# Fitting a minibinder to a fibronectin type-III domain

An arginine stands out from one strand of this site, offering a long aliphatic stem and a positively charged tip. It belongs to a fibronectin type-III domain-containing protein from Acidobacteriota, here paired with a helical minibinder of 94 residues. All structures and binding effects are computed predictions, not measurements.

Target sequence: MTQLVAHVESIAGDDEGLIMSAGLDVRAAAAPASTTPSAPPALTATAGDHDGEIDLSWDTVRGARSYVVERSPDPPTESSWTHAAVSTRSQTTIEELTSGTRYWFRVAAITATGQSGWSNPAMKIAP

Starting binder: DKSKKERKKMYDKIIDKVLKINRDKIKEFAKKGGSSKKFDKFIQKIYDQLNKEFMKEYELNGLSSEEIAEMFTEMFTLFEQKLGRQIEEFAKEQ

Modelled complex:
């Protein structure tokens, strides 16, 4: 259970209707505070609207507040990944890439309990 | 740590600004509730605002994803604490 849920539950006291109406689970206070966040599933890379742009999308991760995106040249290795973007949505566009070059991407969710593992990587040749 | 205290001051500034911008909507949720769908959508809007304000205060170039995730995790944790206190304050108003 997150600190937000714990604060709301403490404040609401006997008003479980308010907490449930706010979309918070008051019974989560009786269970472990959090779950380990899942790696973002379904990462896809498609050509963006302009040369040098690649559009990324993935499925949302429960509890994610934002996502970190990394990119790698081809071939990816354990040391080839560098920061590409932060997004508060399950999508982003990576810009200023070299047209005709193959890039790899991966994404991790950022939650109140930390960073998830990395998604399966996705590859795309920059337009 | 002096650098850690300075980061917290930056987070407080960002969070307090975003809470102020959304004061009326937070009060509405604290007093009347709402559907979980509406609340989730509102919270997403707040996280968008936190991200935008963070980018005004701090340049991410040259940081690792681990460093970035640590900073955002710290800010989100502090945000959740402050939001909870504000909801408590509104819930006590008559």
């Amino acid at each position: 259970m997150t600190q937000l849920v714990a604060h709301v539950e403490s404040i609401a006291g006997d008003d479980e209707g308010l907490i449930m109406s706010a979309g918070l689970d008051v019974r989560a206070a009786a269970a472990p505070a959090s779950t380990t966040p899942s790696a973002p599933p379904a990462l896809t890379a498609t050509a963006g609207d302009h040369d040098g742009e690649i559009d990324l999308s993935w499925d949302t991760v429960r509890g994610a507040r934002s996502y970190v995106v990394e990119r790698s040249p081809d071939p990816p290795t354990e040391s080839s990944w560098t920061h590409a973007a932060v997004s508060t949505r399950s999508q982003t566009t990576i810009e200023e890439l070299t047209s005709g070059t193959r890039y790899w991407f991966r994404v991790a969710a950022i939650t109140a309990t930390g960073q998830s593992g990395w998604s399966n990587p996705a590859m795309k040749i920059a337009p | 740590d002096k650098s850690k205290k300075e980061r917290k001051k930056m987070y407080d500034k960002i969070i307090d600004k975003v809470l102020k911008i959304n004061r009326d909507k937070i009060k509405e949720f604290a007093k009347k509730g709402g559907s979980s769908k509406k609340f989730d959508k509102f919270i997403q809007k707040i996280y968008d605002q936190l991200n935008k304000e963070f980018m005004k205060e701090y340049e991410l170039n040259g940081l690792s994803s681990e460093e970035i995730a640590e900073m955002f995790t710290e800010m989100f944790t502090l945000f959740e604490q402050k939001l909870g206190r504000q909801i408590e304050e509104f819930a006590k108003e008559q």

The binder meets the target mainly through helices 2 and 3. Each candidate changes the current lead, initially the starting binder, and is compared with it.

## Candidate 1: S35G + L63N + I68V + E80P

In the binder's loops, Ser35 has no lasting contact and Leu63 grazes target His83. On helix 3, Ile68 rests against His83, while Glu80 touches target Leu4 and forms a salt bridge with target Arg65.

Predicted affinity falls sharply, and no reliable pose emerges. Proline removes the bridging charge and tends to disrupt helices, making E80P a plausible, though unisolated, cause.

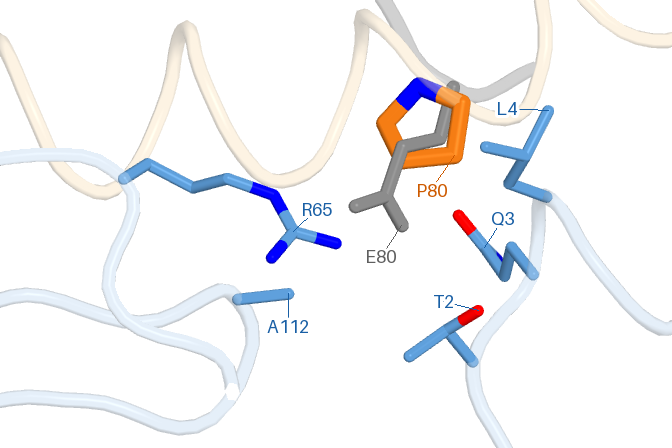
E80P overlaid on the earlier pose near target Leu4 and Arg65, with the old side chain gray, the new one orange and target residues blue. Each close-up shows one of several predicted models, with close polar atoms joined by dashes; the discussion ignores those that don't recur across predictions.

## Candidate 2: F76K + G84A

Both positions lie on helix 3. Phe76 sits against target Arg65, Ser66 and Ile110, while Gly84 only brushes target His7 and Ile11.

The pair is computed to be strongly unfavorable, leaving the pose uncertain. Trading an aromatic ring for a positive charge beside arginine may be costly, although G84A could contribute.

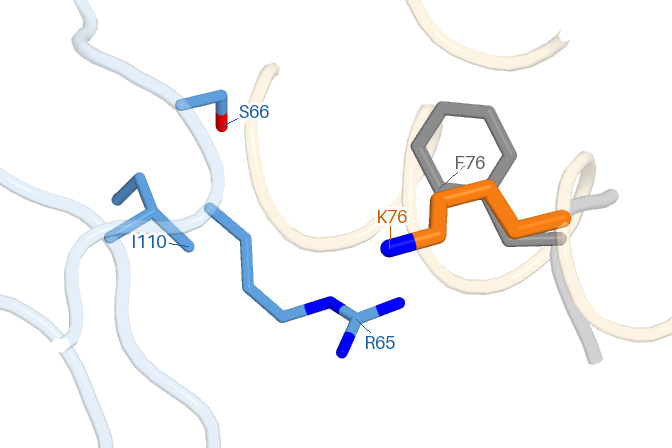
F76K with target Arg65, Ser66 and Ile110.

## Candidate 3: A69L

The methyl group of binder Ala69, on helix 3, meets target Ile110 and Gln115.

Leucine comes out far behind in the prediction, with no dependable pose. The helix probably runs too close to the target here to admit a large, branched side chain.

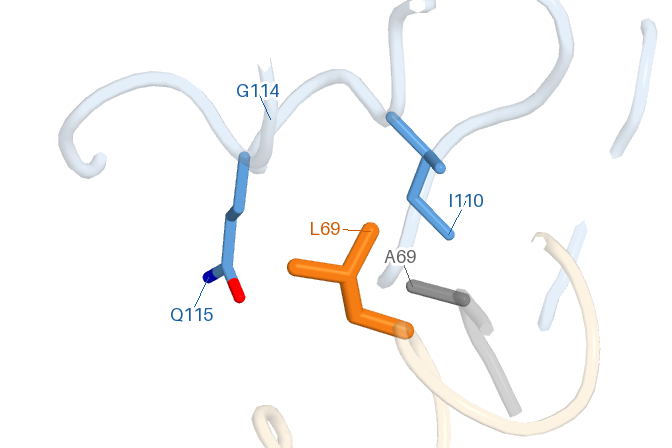
A69L beside target Ile110, Gly114 and Gln115.

## Candidate 4: G34V + Q44E

Binder Gly34, in a loop, skims target Ser21. Gln44, on helix 2, hydrogen-bonds to the backbone of target Thr88 and leans against target Arg89.

The predicted effect is negative, and the binder cannot be placed reliably. Glutamate might suit a nearby arginine, but it lacks glutamine's hydrogen-bond donor, while valine restricts the loop. Either could be responsible.

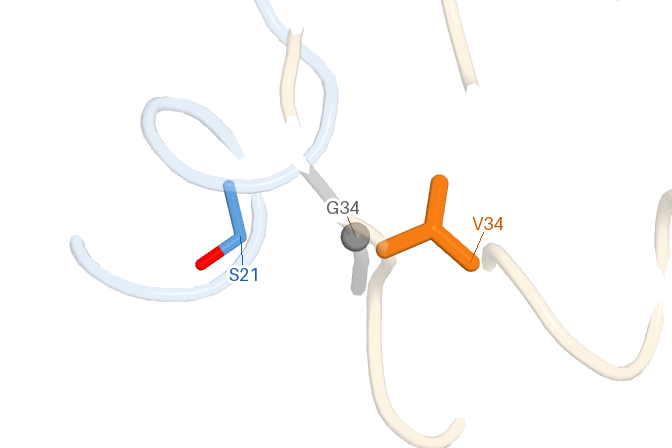
G34V overlaid on the earlier pose near target Ser21.

## Candidate 5: E88M

Binder Glu88, far along helix 3, touches target Ile11.

Predicted affinity is essentially unchanged. The pose shifts and methionine finds no steady partner, suggesting that the original contact matters little.

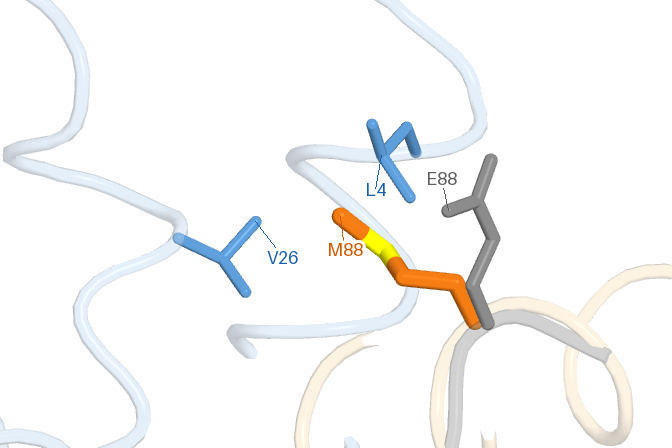
E88M near target Leu4 and Val26, with the old binder overlaid on the new pose.

## Candidate 6: S35A + E59A + E88I + E93Q

Of these binder residues, only Glu88 has a regular partner, target Ile11. Ser35 and Glu59 sit in loops, and Glu93 ends helix 3.

The prediction comes out about level, so the starting binder remains the current lead. In a shifted pose, Ile88 meets target Ile11, Ala12 and Ile19, while the other new residues stay unengaged. Added hydrophobic contact at this edge brings no evident benefit.

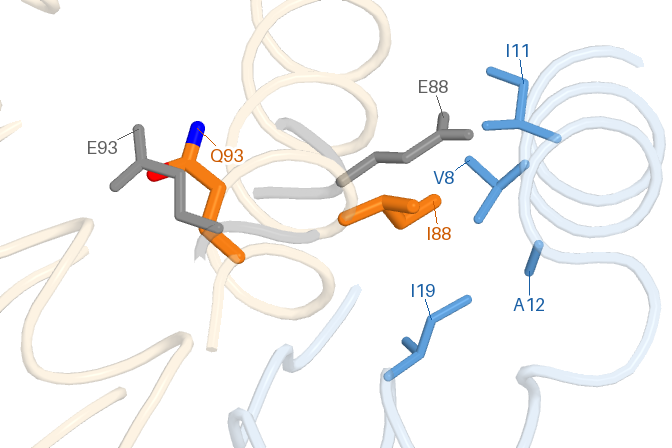
E88I + E93Q with target Val8, Ile11, Ala12 and Ile19, the old binder overlaid on the new pose.

## Candidate 7: N51L

Binder Asn51, on helix 2, lies against target Thr88.

Predicted affinity rises greatly, and this becomes the current lead. Leu51 spreads across target Val86, Ser87 and Thr88, probably covering their nonpolar surfaces better than a polar amide can. As the pose adjusts, binder Tyr47 reaches Thr88 and binder Thr77 hydrogen-bonds to target Arg65, while binder Ser65 leaves target Val68.

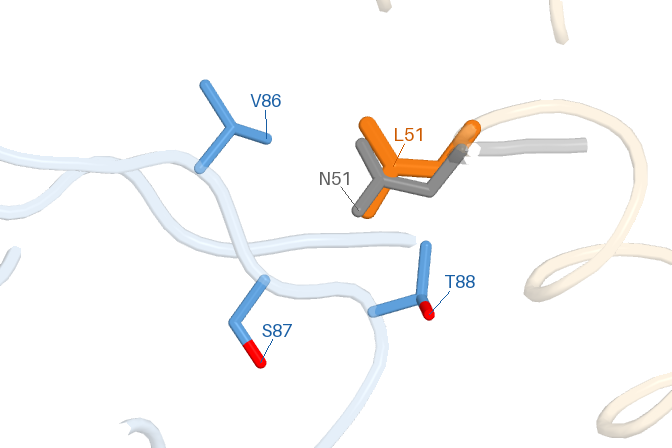
N51L against target Val86, Ser87 and Thr88.

## Candidate 8: G34S + I43M + Y47L + S65K

Binder Gly34 and Ile43 lightly touch target Ala12 and Leu4, respectively. Tyr47, on helix 2, contacts target Arg65 and Thr88. Binder Ser65, on helix 3, hydrogen-bonds to target Glu70 and sits against target Trp118.

The set is computed to be very unfavorable and yields no trustworthy pose. Lysine could pair with Glu70 in principle, but may not fit where serine does. Losing the tyrosine ring is another possible cause.

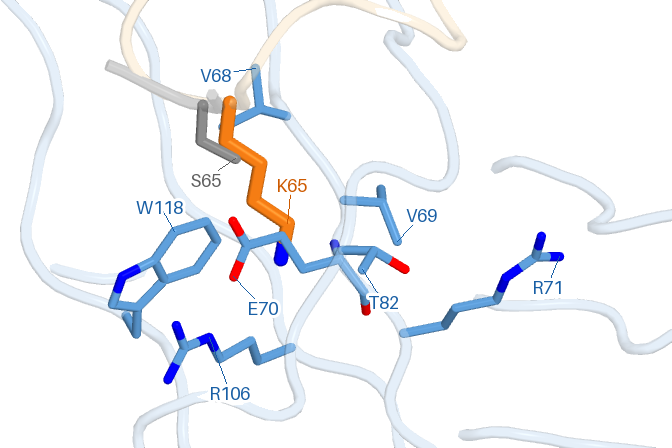
S65K overlaid on the earlier pose near target Val68, Glu70 and Trp118.

## Candidate 9: F76M

In the current lead, binder Phe76 rests against target Arg65.

Predicted affinity drops steeply, and the pose is unresolved. Methionine keeps the position hydrophobic, so the loss likely reflects the missing flat ring, which can lie along an arginine side chain.

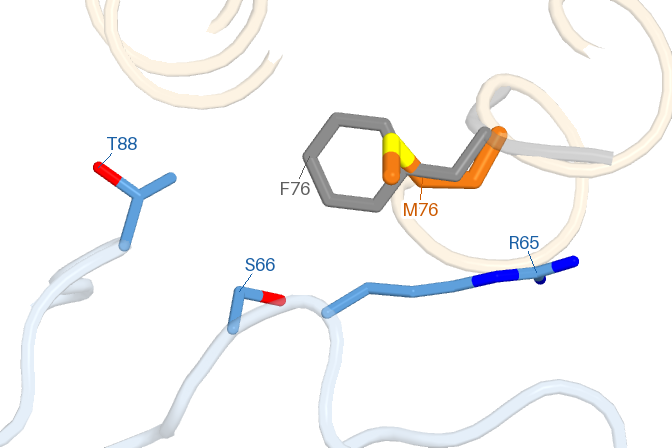
F76M overlaid on the earlier pose near target Arg65, Ser66 and Thr88.

## Candidate 10: A69S

Binder Ala69 still faces target Ile110 and Gln115.

Serine comes out ahead in the prediction and is carried forward. It keeps both neighbors and adds a hydrogen bond to Gln115. With the pose shifting, binder Ser65 regains target Val68 as binder Ile68 loses it. Together with A69L, this suggests a tight space with room for a hydroxyl.

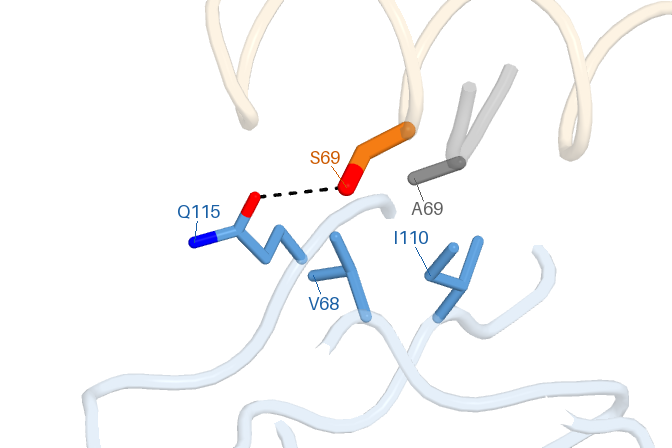
A69S with target Val68, Ile110 and Gln115.

## Candidate 11: G33A

Binder Gly33, in a loop, makes glancing contact with target Glu16.

The predicted effect is neutral, and the change is not kept. Ala33 has no stable partner, and the shifted pose loses the hydrogen bond from binder Thr77 to target Arg65, apparently at little net cost.

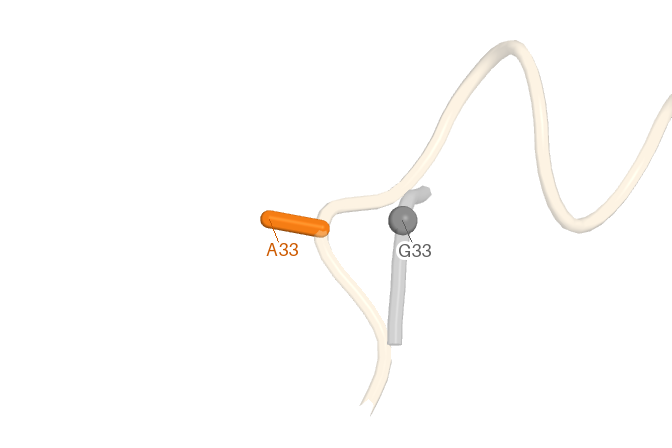
G33A with the old binder overlaid on the new pose and no target residue close enough to draw.

## Candidate 12: S36N + Y47A + N61D + F72Q

Binder loop residues Ser36 and Asn61 have no regular contacts. Tyr47 touches target Arg27, Arg65 and Thr88, while Phe72, on helix 3, covers target Val86 and Ile110.

This candidate falls far behind in the prediction. Ala47 hardly reaches Arg65 and Thr88. Gln72 keeps Ile110 and hydrogen-bonds to target Ser66, but loses Val86, and other contacts rearrange as the pose moves. The new polar contact probably cannot replace the lost aromatic surface, though neither ring's role is isolated.

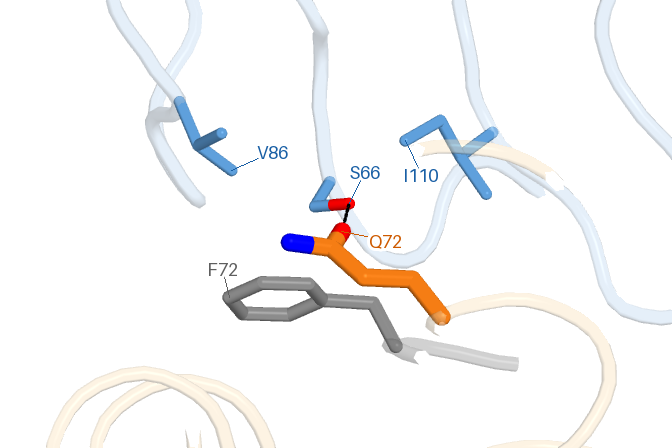
F72Q among target Ser66, Val86 and Ile110.

## Candidate 13: T77N + R85E

On helix 3, binder Thr77 hydrogen-bonds to target Arg65, while Arg85 has no steady partner.

The pair is computed to be favorable and joins the current lead. Asn77 keeps the bond to Arg65 and adds one to the backbone of target Ala112, as suits an amide that can both accept and donate. The pose shifts, bringing binder Ser65 snugly against target Glu70. Glu85 stays unengaged, but its charge reversal may share the credit.

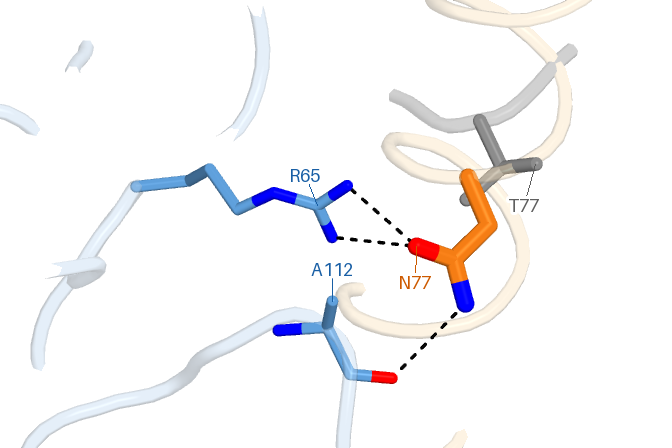
T77N with target Arg65 and Ala112.

## Candidate 14: F76M

Binder Phe76 still lies against target Arg65, now with Ser69 and Asn77 on the same helix.

The predicted effect is again strongly negative. This time methionine can be placed and does touch Arg65, while binder Phe72 reaches target Ser66 in the shifted pose. Contact alone seems insufficient, which strengthens the case for an aromatic ring.

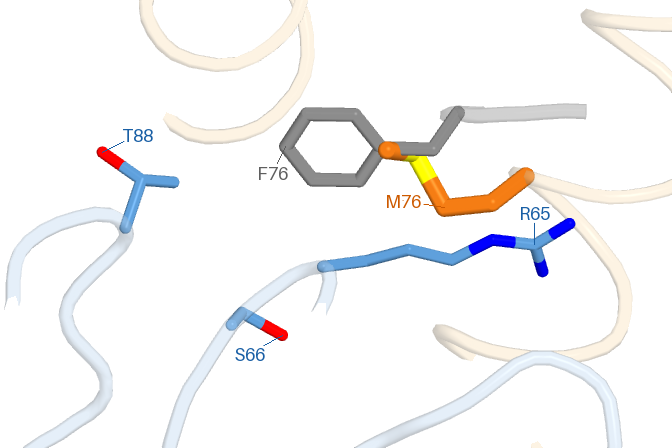
F76M with target Arg65, Ser66 and Thr88.

## Candidate 15: G34T + S35K + M55L + Q81K

In the current lead, none of these binder residues contacts the target consistently: Gly34 and Ser35 in a loop, Met55 on helix 2 or Gln81 on helix 3.

Predicted affinity rises, and all four changes are kept. Thr34 just brushes target Gly23, the others remain unengaged, and the shifted pose loosens the fit of binder Ser65 against target Glu70. The contacts do not explain the gain.

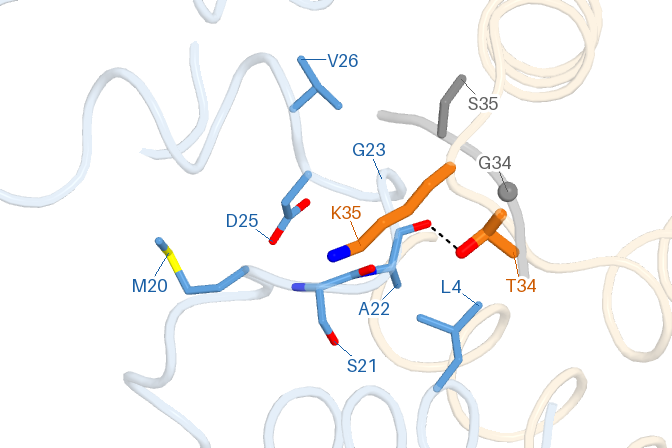
G34T + S35K near target Leu4 and the stretch from Met20 to Val26.

## Candidate 16: F39W + E88W

Binder Phe39, on helix 2, touches target Gly23, while Glu88 now has no lasting contact.

The prediction hardly moves, and the current lead stands. In an adjusted pose, Trp39 hydrogen-bonds to the backbone of target Val26, and Trp88 meets target Asp15 and Ile19. These peripheral contacts may add little, or the changes may offset each other.

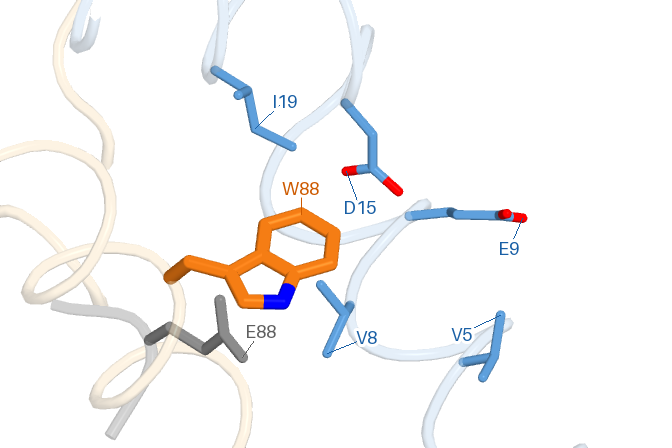
E88W near target Val8, Asp15 and Ile19.

## What the predictions favor

The best design is candidate 15, carrying G34T + S35K + N51L + M55L + A69S + T77N + Q81K + R85E. Its predicted affinity is far above the starting binder's, and its interface is modelled with confidence.

Final binder: DKSKKERKKMYDKIIDKVLKINRDKIKEFAKKGTKSKKFDKFIQKIYDQLLKEFLKEYELNGLSSEEISEMFTEMFNLFEKKLGEQIEEFAKEQ

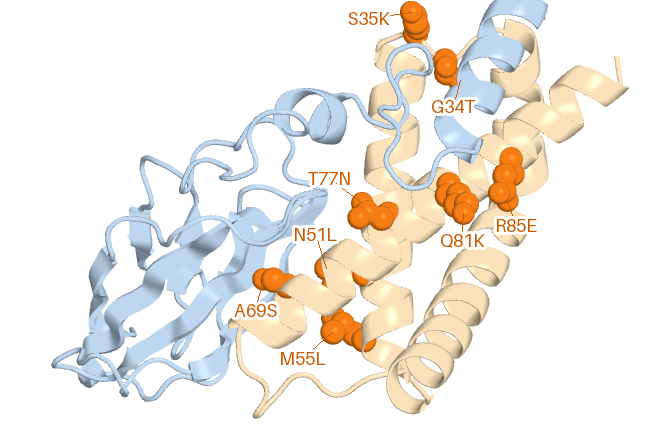
The final complex, with the target pale blue, the binder pale orange and side chains that differ from the start as orange spheres.

The strongest evidence, from single changes, favors binder Leu51 over target Val86 to Thr88, aromatic Phe76 against target Arg65, and small, polar Ser69 beside target Ile110 and Gln115.

Grouped changes give weaker support for the rings of binder Tyr47 and Phe72, and for amide Asn77 and acidic Glu80 around target Arg65. They also suggest keeping binder Ser65 at target Glu70 and binder Gln44 at target Thr88. Binder Asp48, bonded to target Thr88 and Arg89, and Thr73, bonded to the backbone of target Thr111, persist but are untested.

The predictions argue against bulk at binder position 69, a flexible chain at 76 and, less certainly, proline at 80. Hydrophobic replacements at 88 bring no evident gain, so this target appears to reward a close fit around Arg65, Val86 and Ile110 more than added contact at the edge.